# Side-chain swaps in a minibinder against MAM33

The target was mitochondrial acidic protein MAM33 from lamiids.

Target sequence: MRREAFEENILRLLRYEIRYELERSPPTQPIAKFDSFTIDERPGEQWIKLNKKFGENEDIKVEVTMFDASIPVKKGGDVSAADDVLLHMTMIVNVHKGEGNDVLEFVCSAWPNSVEICKVYMRGQNGIVDQPYVGPPFKELDDELQNSLYDFLETRGINDELCVFLHQYMKNKDKLEFIRWMEKAKAFIERK

Starting binder sequence: MELSEYQIRLLRLYAIQFERNKEIYREALDEIDDDDDEEKEELLKYIQNAPSNFIPKVRHVLQ

A model of the two together, with the target as the first chain:
């Protein structure tokens, strides 16, 4: 069976890139737990779930995207399209108190080493059919309330250390997904 | 067309993510001093190119 020289070159470049990624910084086996969170990661998906129990009646469910935005870091007063950026992940924290209760939801940014709360609201457990009141912007709330809400999350394990872990976790997941994507592309081109 | 509960939850997640990303860039622009037009223009150009440059930029940072 013959392949076009063009296809053989694509395969050569894919083999080189896969080897480069594996040798430069080998991916590690994804961690299944962090602190008291259990991690549900599925290959090919661009988000993960973390779950834990808190106290006698709370289930904490967290959804975290892979990297989804970047903000340039100012270096010596220059904010041009520099190579230094802060990578961002969207983090949604859901606090469940069992059947018959609404869910307290926090929409957060997971920065490299900090949590930022963006919105807080109550929603029904039946999801999208509800359009809950979202409230004012979080930053417009009373300062003591803002601080108490950050303390509420921190006592449940949603803190700076989680963000550090999640950024490391997602760097590894990004490498695994990239390698998998290249392997799938390579296999497709090889198949008859 | 009928969507599963999983698909509906996933669409909600992406909608929240989309809105949060827009807010992040708006907030970044708002933090630049009102009289620093050059910095604002540079960030606006960065934002305008972000959709086409995001994956390469992420790869660069992760190296």
């Amino acid at each position: 069976m013959r392949r076009e020289a063009f296809e053989e070159n694509i395969l050569r470049l894919l083999r080189y890139e896969i080897r480069y990624e594996l040798e430069r910084s080998p991916p590690t086996q994804p961690i299944a737990k962090f602190d008291s969170f259990t991690i549900d990661e599925r290959p090919g998906e661009q988000w993960i779930k973390l779950n834990k129990k808190f106290g006698e009646n709370e289930d904490i469910k967290v959804e975290v995207t892979m990297f989804d935005a970047s903000i340039p870091v100012k270096k010596g007063g220059d904010v041009s399209a520099a190579d230094d950026v802060l990578l961002h992940m969207t983090m949604i924290v859901n606090v469940h108190k069992g059947e018959g209760n609404d869910v307290l939801e926090f929409v957060c940014s997971a920065w490299p080493n900090s949590v930022e709360i963006c919105k807080v609201y109550m929603r029904g457990q039946n999801g999208i059919v509800d359009q809950p009141y979202v409230g004012p912007p979080f930053k417009e709330l009373d300062d003591e309330l803002q601080n108490s809400l950050y303390d509420f999350l921190e006592t449940r394990g949603i803190n700076d250390e989680l963000c550090v872990f999640l950024h490391q976790y997602m760097k590894n997941k990004d490498k695994l997904e990239f390698i998998r994507w290249m392997e799938k592309a390579k296999a497709f081109i090889e198949r008859k | 067309m009928e969507l599963s509960e999983y698909q509906i939850r996933l669409l909600r997640l992406y909608a929240i993510q989309f809105e949060r990303n827009k807010e992040i860039y708006r907030e970044a622009l708002d933090e630049i001093d009102d009289d620093d037009d050059e910095e604002k223009e540079e960030l606006l150009k960065y934002i305008q190119n972000a959709p086409s440059n995001f994956i390469p930029k992420v790869r660069h940072v992760l190296q």

None of these binders was made or assayed, and all structures and binding effects are computed predictions.

## 1. R9Q, L13Y, Y46N and R59Q

Together, R9Q, L13Y, Y46N and R59Q were predicted to make the binder bind worse, and the starting design remained the parent sequence. On binder helix 1, Q9 and Y13 both hydrogen-bonded to target E63, replacing the salt bridge from R9. On helix 2, N46 gave up tyrosine's contacts with target S70 and P72, and Q59 lost those with target D174 and F178. The pose also shifted, so no single swap could be blamed.

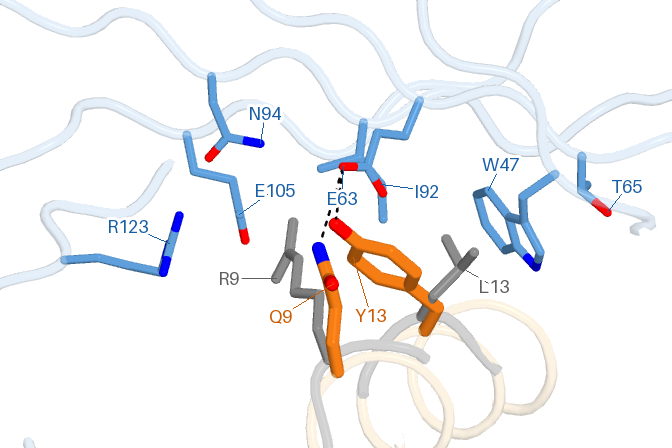
L13Y and R9Q near target W47, E63 and I92, with old side chains gray, new ones orange and target residues blue. Here and below, any dashes link polar atoms that lie close in one sampled model; only those that persist from model to model count as bonds in the text.

## 2. N21S and K57N

N21S and K57N left the predicted hold on the target about as it was, and neither was kept. On helix 1, the shorter S21 only grazed target D68, against which asparagine had rested. On helix 2, N57 lost lysine's contacts with target V85 and the A82 backbone. These contacts apparently contributed little.

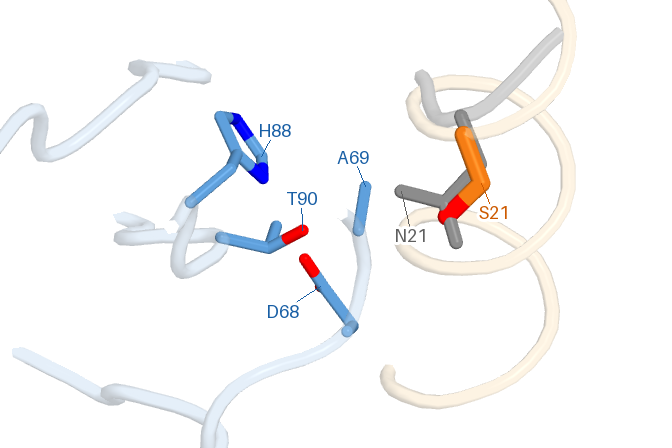
N21S near target D68, A69 and H88.

## 3. N21S and I24V

The modelled interaction benefited from N21S with I24V, and this variant became the parent sequence. Both smaller side chains kept their partners: S21 lay against target D68, and V24 against target I71, H88 and W111. Binder R20 gained packing on target T90, although some contacts elsewhere were lost. Less bulk may have let helix 1 settle against the target's strands. The neutral result of variant 2 pointed toward I24V, but that swap was not isolated.

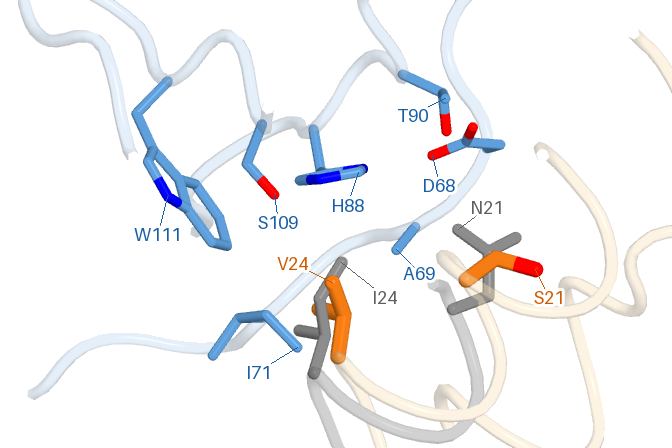
I24V and N21S near target D68, I71, H88 and W111.

## 4. E19Q and Y25M

Under E19Q and Y25M, predicted binding was far worse, and both swaps were dropped. Neutral Q19 could not keep glutamate's salt bridge to target K119. Binder Y25 had packed against target A69 and I71 and hydrogen-bonded to the S70 backbone, whereas M25 hardly reached this strand. Losing both ring and hydroxyl was a plausible cause, though the lost charge may have contributed.

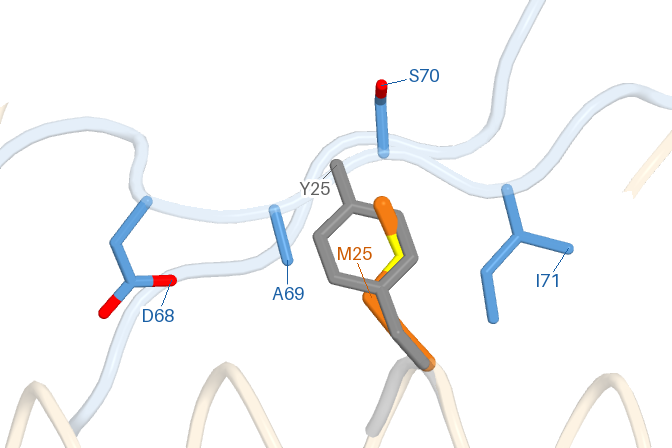
Y25M near target A69, S70 and I71.

## 5. Y6L, L10A, A28S and D36F

The Y6L, L10A, A28S and D36F variant had much weaker predicted binding than the parent sequence and was discarded. Binder Y6 and L10 had both covered target W47. L6 lost that contact and a hydrogen bond to target R42, while A10 scarcely reached the indole ring. S28 still met target I71, and F36, in the binder's loop, found no steady partner. Uncovering W47 was the likeliest cost.

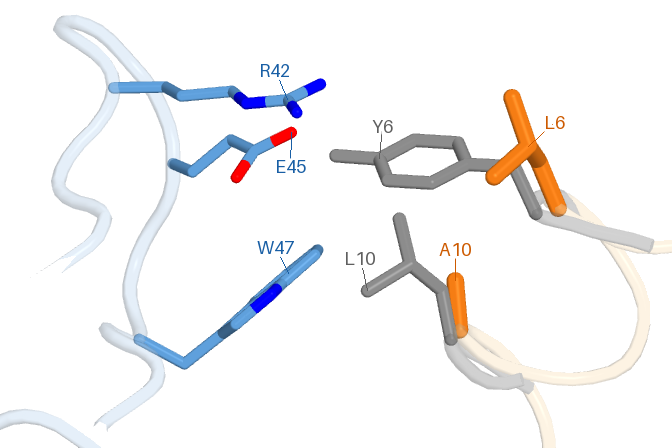
Y6L and L10A near target R42, E45 and W47.

## 6. I8F, R9H, I16H and Q17M

I8F, R9H, I16H and Q17M made the binder bind worse in the model, and none was retained. Along helix 1, F8 kept its contact with target I128, and H9 exchanged a salt bridge to target E63 for a hydrogen bond and packing. H16 gained hydrogen bonds to target E105 and Y121 but placed a polar ring against hydrophobic I92 and V107. M17 preserved glutamine's packing without its hydrogen bonds to target T65 and D68. Either polarity mismatch could have outweighed the gains.

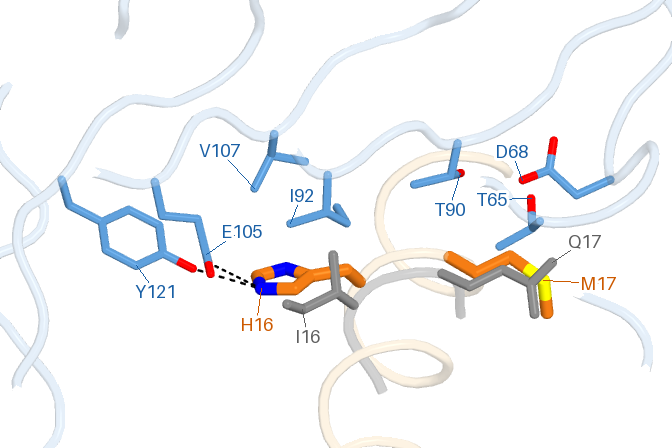
Q17M and I16H near target T65, D68, I92 and V107.

## 7. R20Q and L43I

R20Q and L43I loosened the predicted hold, so the parent sequence stood. Binder R20 had lain across target T90 and C118, hydrogen-bonding to S109 and forming a salt bridge with E116. The shorter, neutral Q20 still packed there but made neither polar contact. On helix 2, I43 lost leucine's contact with target P72. Either loss could have contributed.

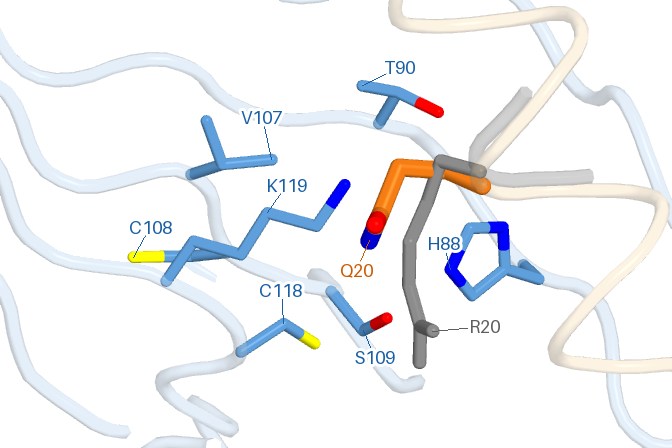
R20Q near target T90, S109 and C118.

## 8. Q17E, E23A, V24R and E39H

The computed interaction suffered with Q17E, E23A, V24R and E39H, and the set was rejected. E17 lost glutamine's hydrogen bonds and brought a negative charge beside target D68, a probable source of repulsion. A23 removed a salt bridge to target K119. R24 reached target S109 and E116 but left the hydrophobic I71. H39 traded a salt bridge with target K74 for packing and a hydrogen bond to the P72 backbone.

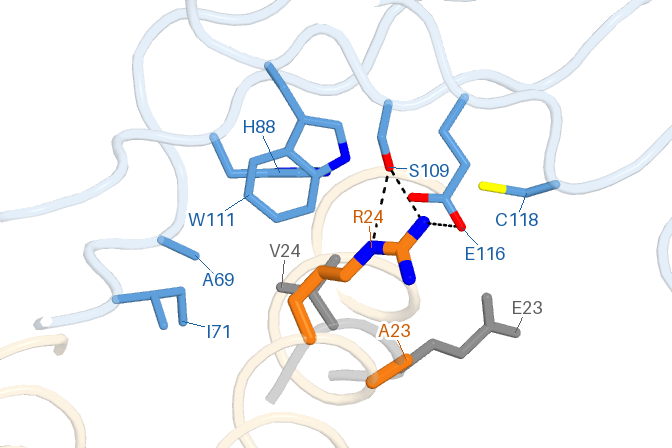
V24R and E23A near target I71, S109, W111 and E116.

## 9. L10F, E19Y, Y25W and Y46R

Under L10F, E19Y, Y25W and Y46R, predicted binding was far worse, and the parent sequence was unchanged. The variant could not be placed reliably on the target, so its contacts were unknown. The replaced residues had engaged target W47, K119 and the A69 to P72 stretch. The larger rings may have crowded these sites, but this remained conjecture.

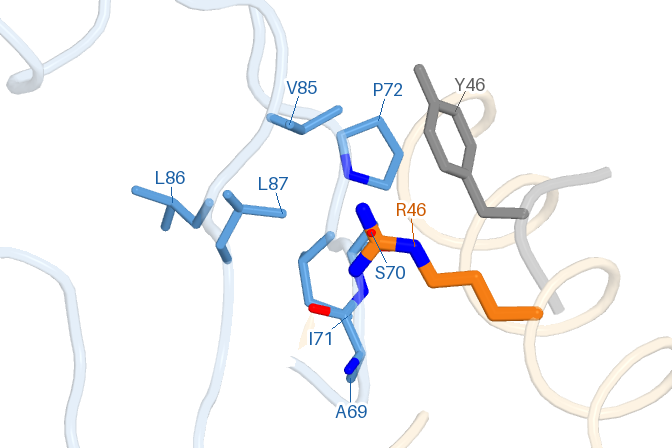
Y46R near target S70, P72 and V85, with the variant laid onto the earlier design's pose.

## 10. R12Y and R20K

The R12Y and R20K variant had weaker predicted binding than the parent sequence and was not kept. Y12 hydrogen-bonded to target E105 and Y121 in place of arginine's salt bridge to E105. K20 retained its charge and the hydrogen bond to target S109, yet lost the salt bridge to E116. Arginine's longer reach and broad guanidinium group may be needed to engage both.

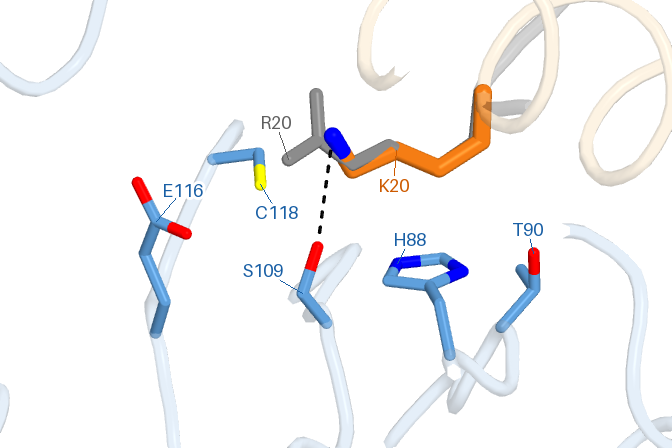
R20K near target T90, S109 and E116.

## 11. Y25L and Y46W

Y25L and Y46W were predicted to make the binder bind far worse, and both were discarded. L25 touched target A69 but lost I71 and the hydrogen bond to the S70 backbone. W46, despite its size, kept none of tyrosine's packing on target S70, P72 and V85. Binder E42 and L43 also left target P72, suggesting that both helices had loosened from this strand.

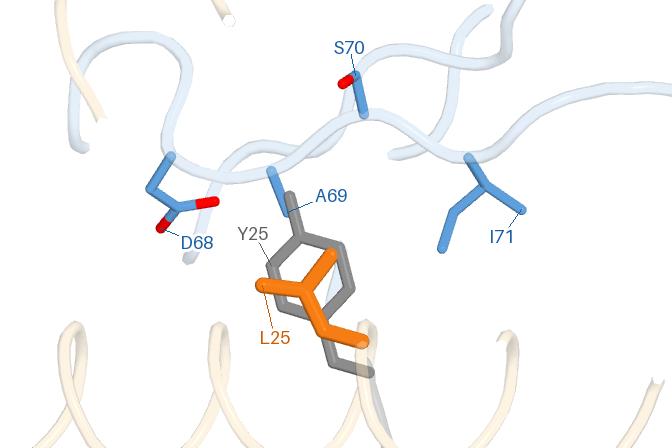
Y25L near target A69, S70 and I71.

## 12. L13K and Y25F

L13K and Y25F left the modelled hold much looser, and neither was carried forward. K13 formed a salt bridge with target E63 while binder R9 lost its own, and leucine's packing on target T65 and I92 disappeared. F25 lacked only the hydroxyl of tyrosine, yet made no steady contact. The hydrogen bond to the target S70 backbone may therefore have held the ring in place, although L13K confounded the comparison.

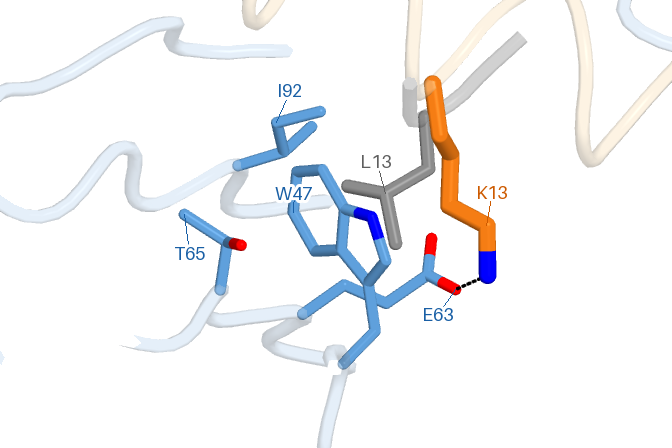
L13K near target W47, E63, T65 and I92.

## 13. I16L and E23F

The predicted interaction suffered with I16L and E23F, so the parent sequence was retained. L16 met target I92 and V107 as isoleucine had. F23 gave up the salt bridge to target K119 without finding a new partner, and binder R20 lost its salt bridge to target E116. These indirect and direct losses may have mattered more than the change of branching at position 16.

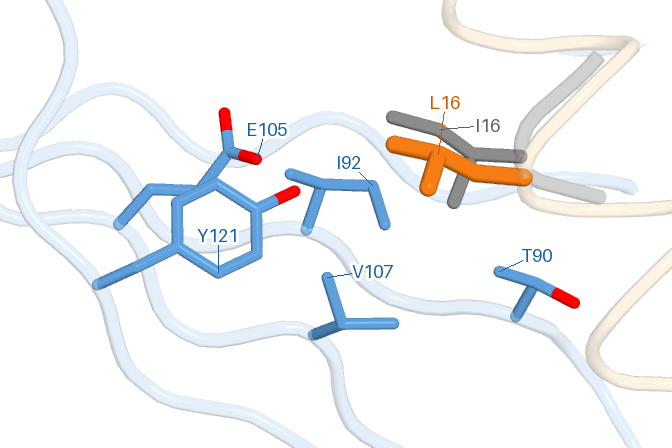
I16L near target I92 and V107.

## 14. D30A, E39R, Y46Q and H60Y

Under D30A, E39R, Y46Q and H60Y, predicted binding was better, and all four swaps entered the parent sequence. Near the end of helix 2, Y60 packed and hydrogen-bonded to target loop residue E45, which histidine had only brushed. R39 lay against target K74 without glutamate's salt bridge, but binder D33 formed one instead. Binder A30 and Q46 made no steady contact, so the packing of Y46 was evidently dispensable in this setting. Y60 was a plausible source of the gain but was not isolated.

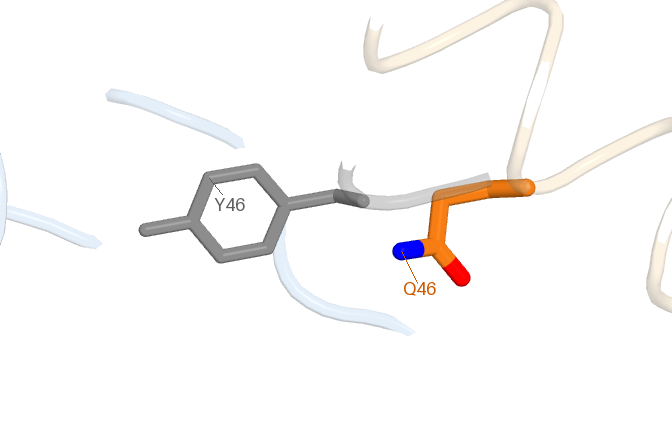
Y46Q, with the old binder laid onto the new pose and no target residue close enough to be drawn.

## 15. R12Q, L13W, K57E and Y60A

The R12Q, L13W, K57E and Y60A variant had far weaker predicted binding than the parent sequence and was dropped. No dependable pose emerged, so only the earlier contacts could guide interpretation. The swaps removed the charge that paired with target E105 and the tyrosine that met target E45. They also put a bulky indole where leucine had fitted among target W47, T65 and I92. Binder K57 had made little contact.

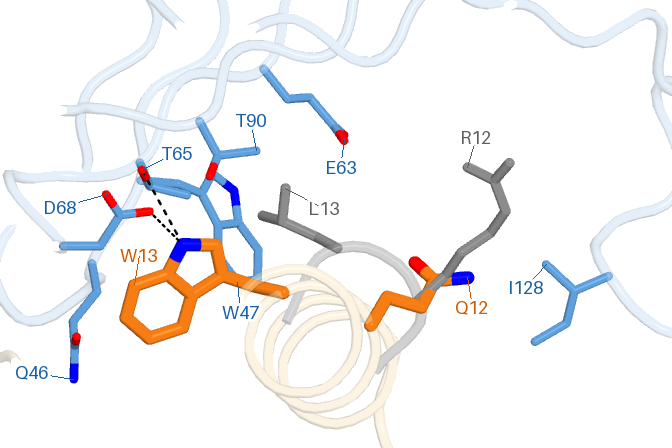
L13W and R12Q near target W47, E63 and T65.

## 16. R9W and E42Y

R9W and E42Y were predicted to make the binder bind better, and both joined the parent sequence. Binder R9 had sat near the like-charged target K49. W9 removed that pairing, packed against target W47, K49 and E63, and hydrogen-bonded to E63. On helix 2, E42 had lacked a steady partner, whereas Y42 rested on target P72 and hydrogen-bonded to the S70 backbone. Both rings combined surface coverage with a hydrogen bond, so either could have driven the gain.

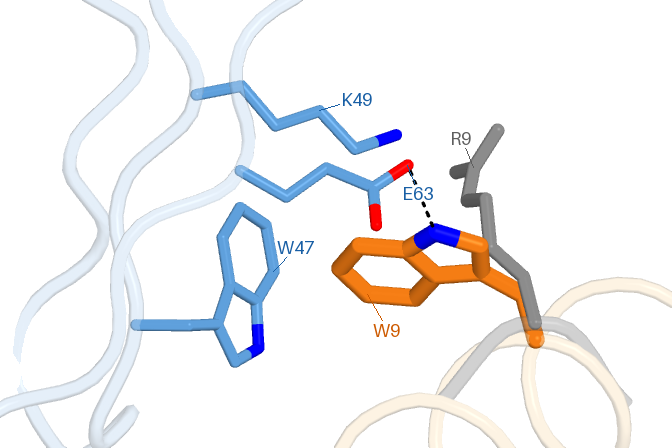
R9W near target W47, K49 and E63.

## 17. R20V and K57N

R20V and K57N loosened the predicted hold, and neither was adopted. The short, nonpolar V20 touched only target T90, losing S109, E116 and C118. N57 gained a hydrogen bond to target Q46. Since K57N had been part of a neutral pair in variant 2, the loss of arginine was the more likely cause.

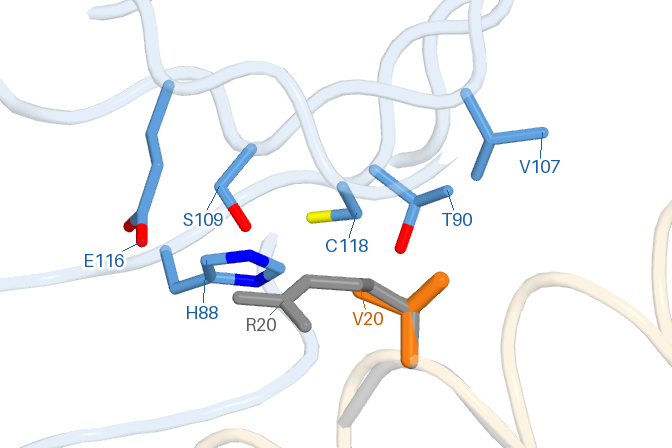
R20V near target T90, S109, E116 and C118.

## Final design and target preferences

Variant 16 was the best design, with a confidently modelled interface and far better predicted binding than the start. It carried R9W, N21S, I24V, D30A, E39R, E42Y, Y46Q and H60Y.

Final binder sequence: MELSEYQIWLLRLYAIQFERSKEVYREALAEIDDDDDERKEYLLKQIQNAPSNFIPKVRYVLQ

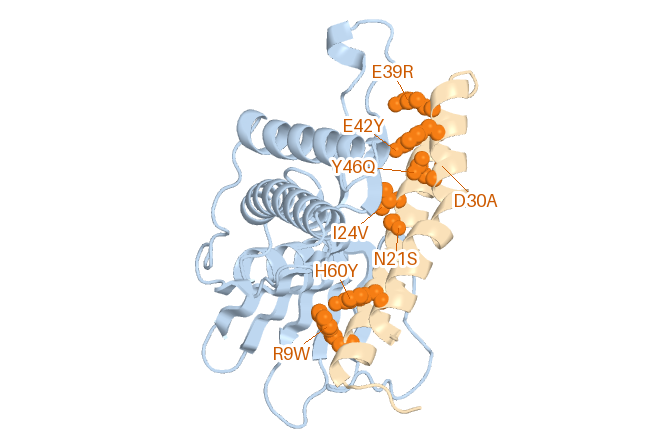
The final complex, with the target pale blue, the binder pale orange and side chains that differ from the start shown as orange spheres.

The predictions favored an interface carried mainly by binder helix 1 across the target's strands, though swaps were always combined and individual roles were inferred. Y6, W9 and L13 covered target W47, and I16 matched the hydrophobic I92 and V107. Neutral Q17 hydrogen-bonded to target T65 and D68, while arginines at binder positions 12 and 20 paired with target E105 and E116. Compact side chains suited positions 21 and 24. Y25 supplied a ring for target A69 and I71 and a hydroxyl for the S70 backbone. On helix 2, the models favored tyrosines at positions 42 and 60, facing target P72 and E45.

The predictions most consistently disfavored variants that replaced binder Y25, R20 or L13. They also argued against uncovering target W47, placing an acid beside target D68, or trading hydrophobic packing for new polar contacts.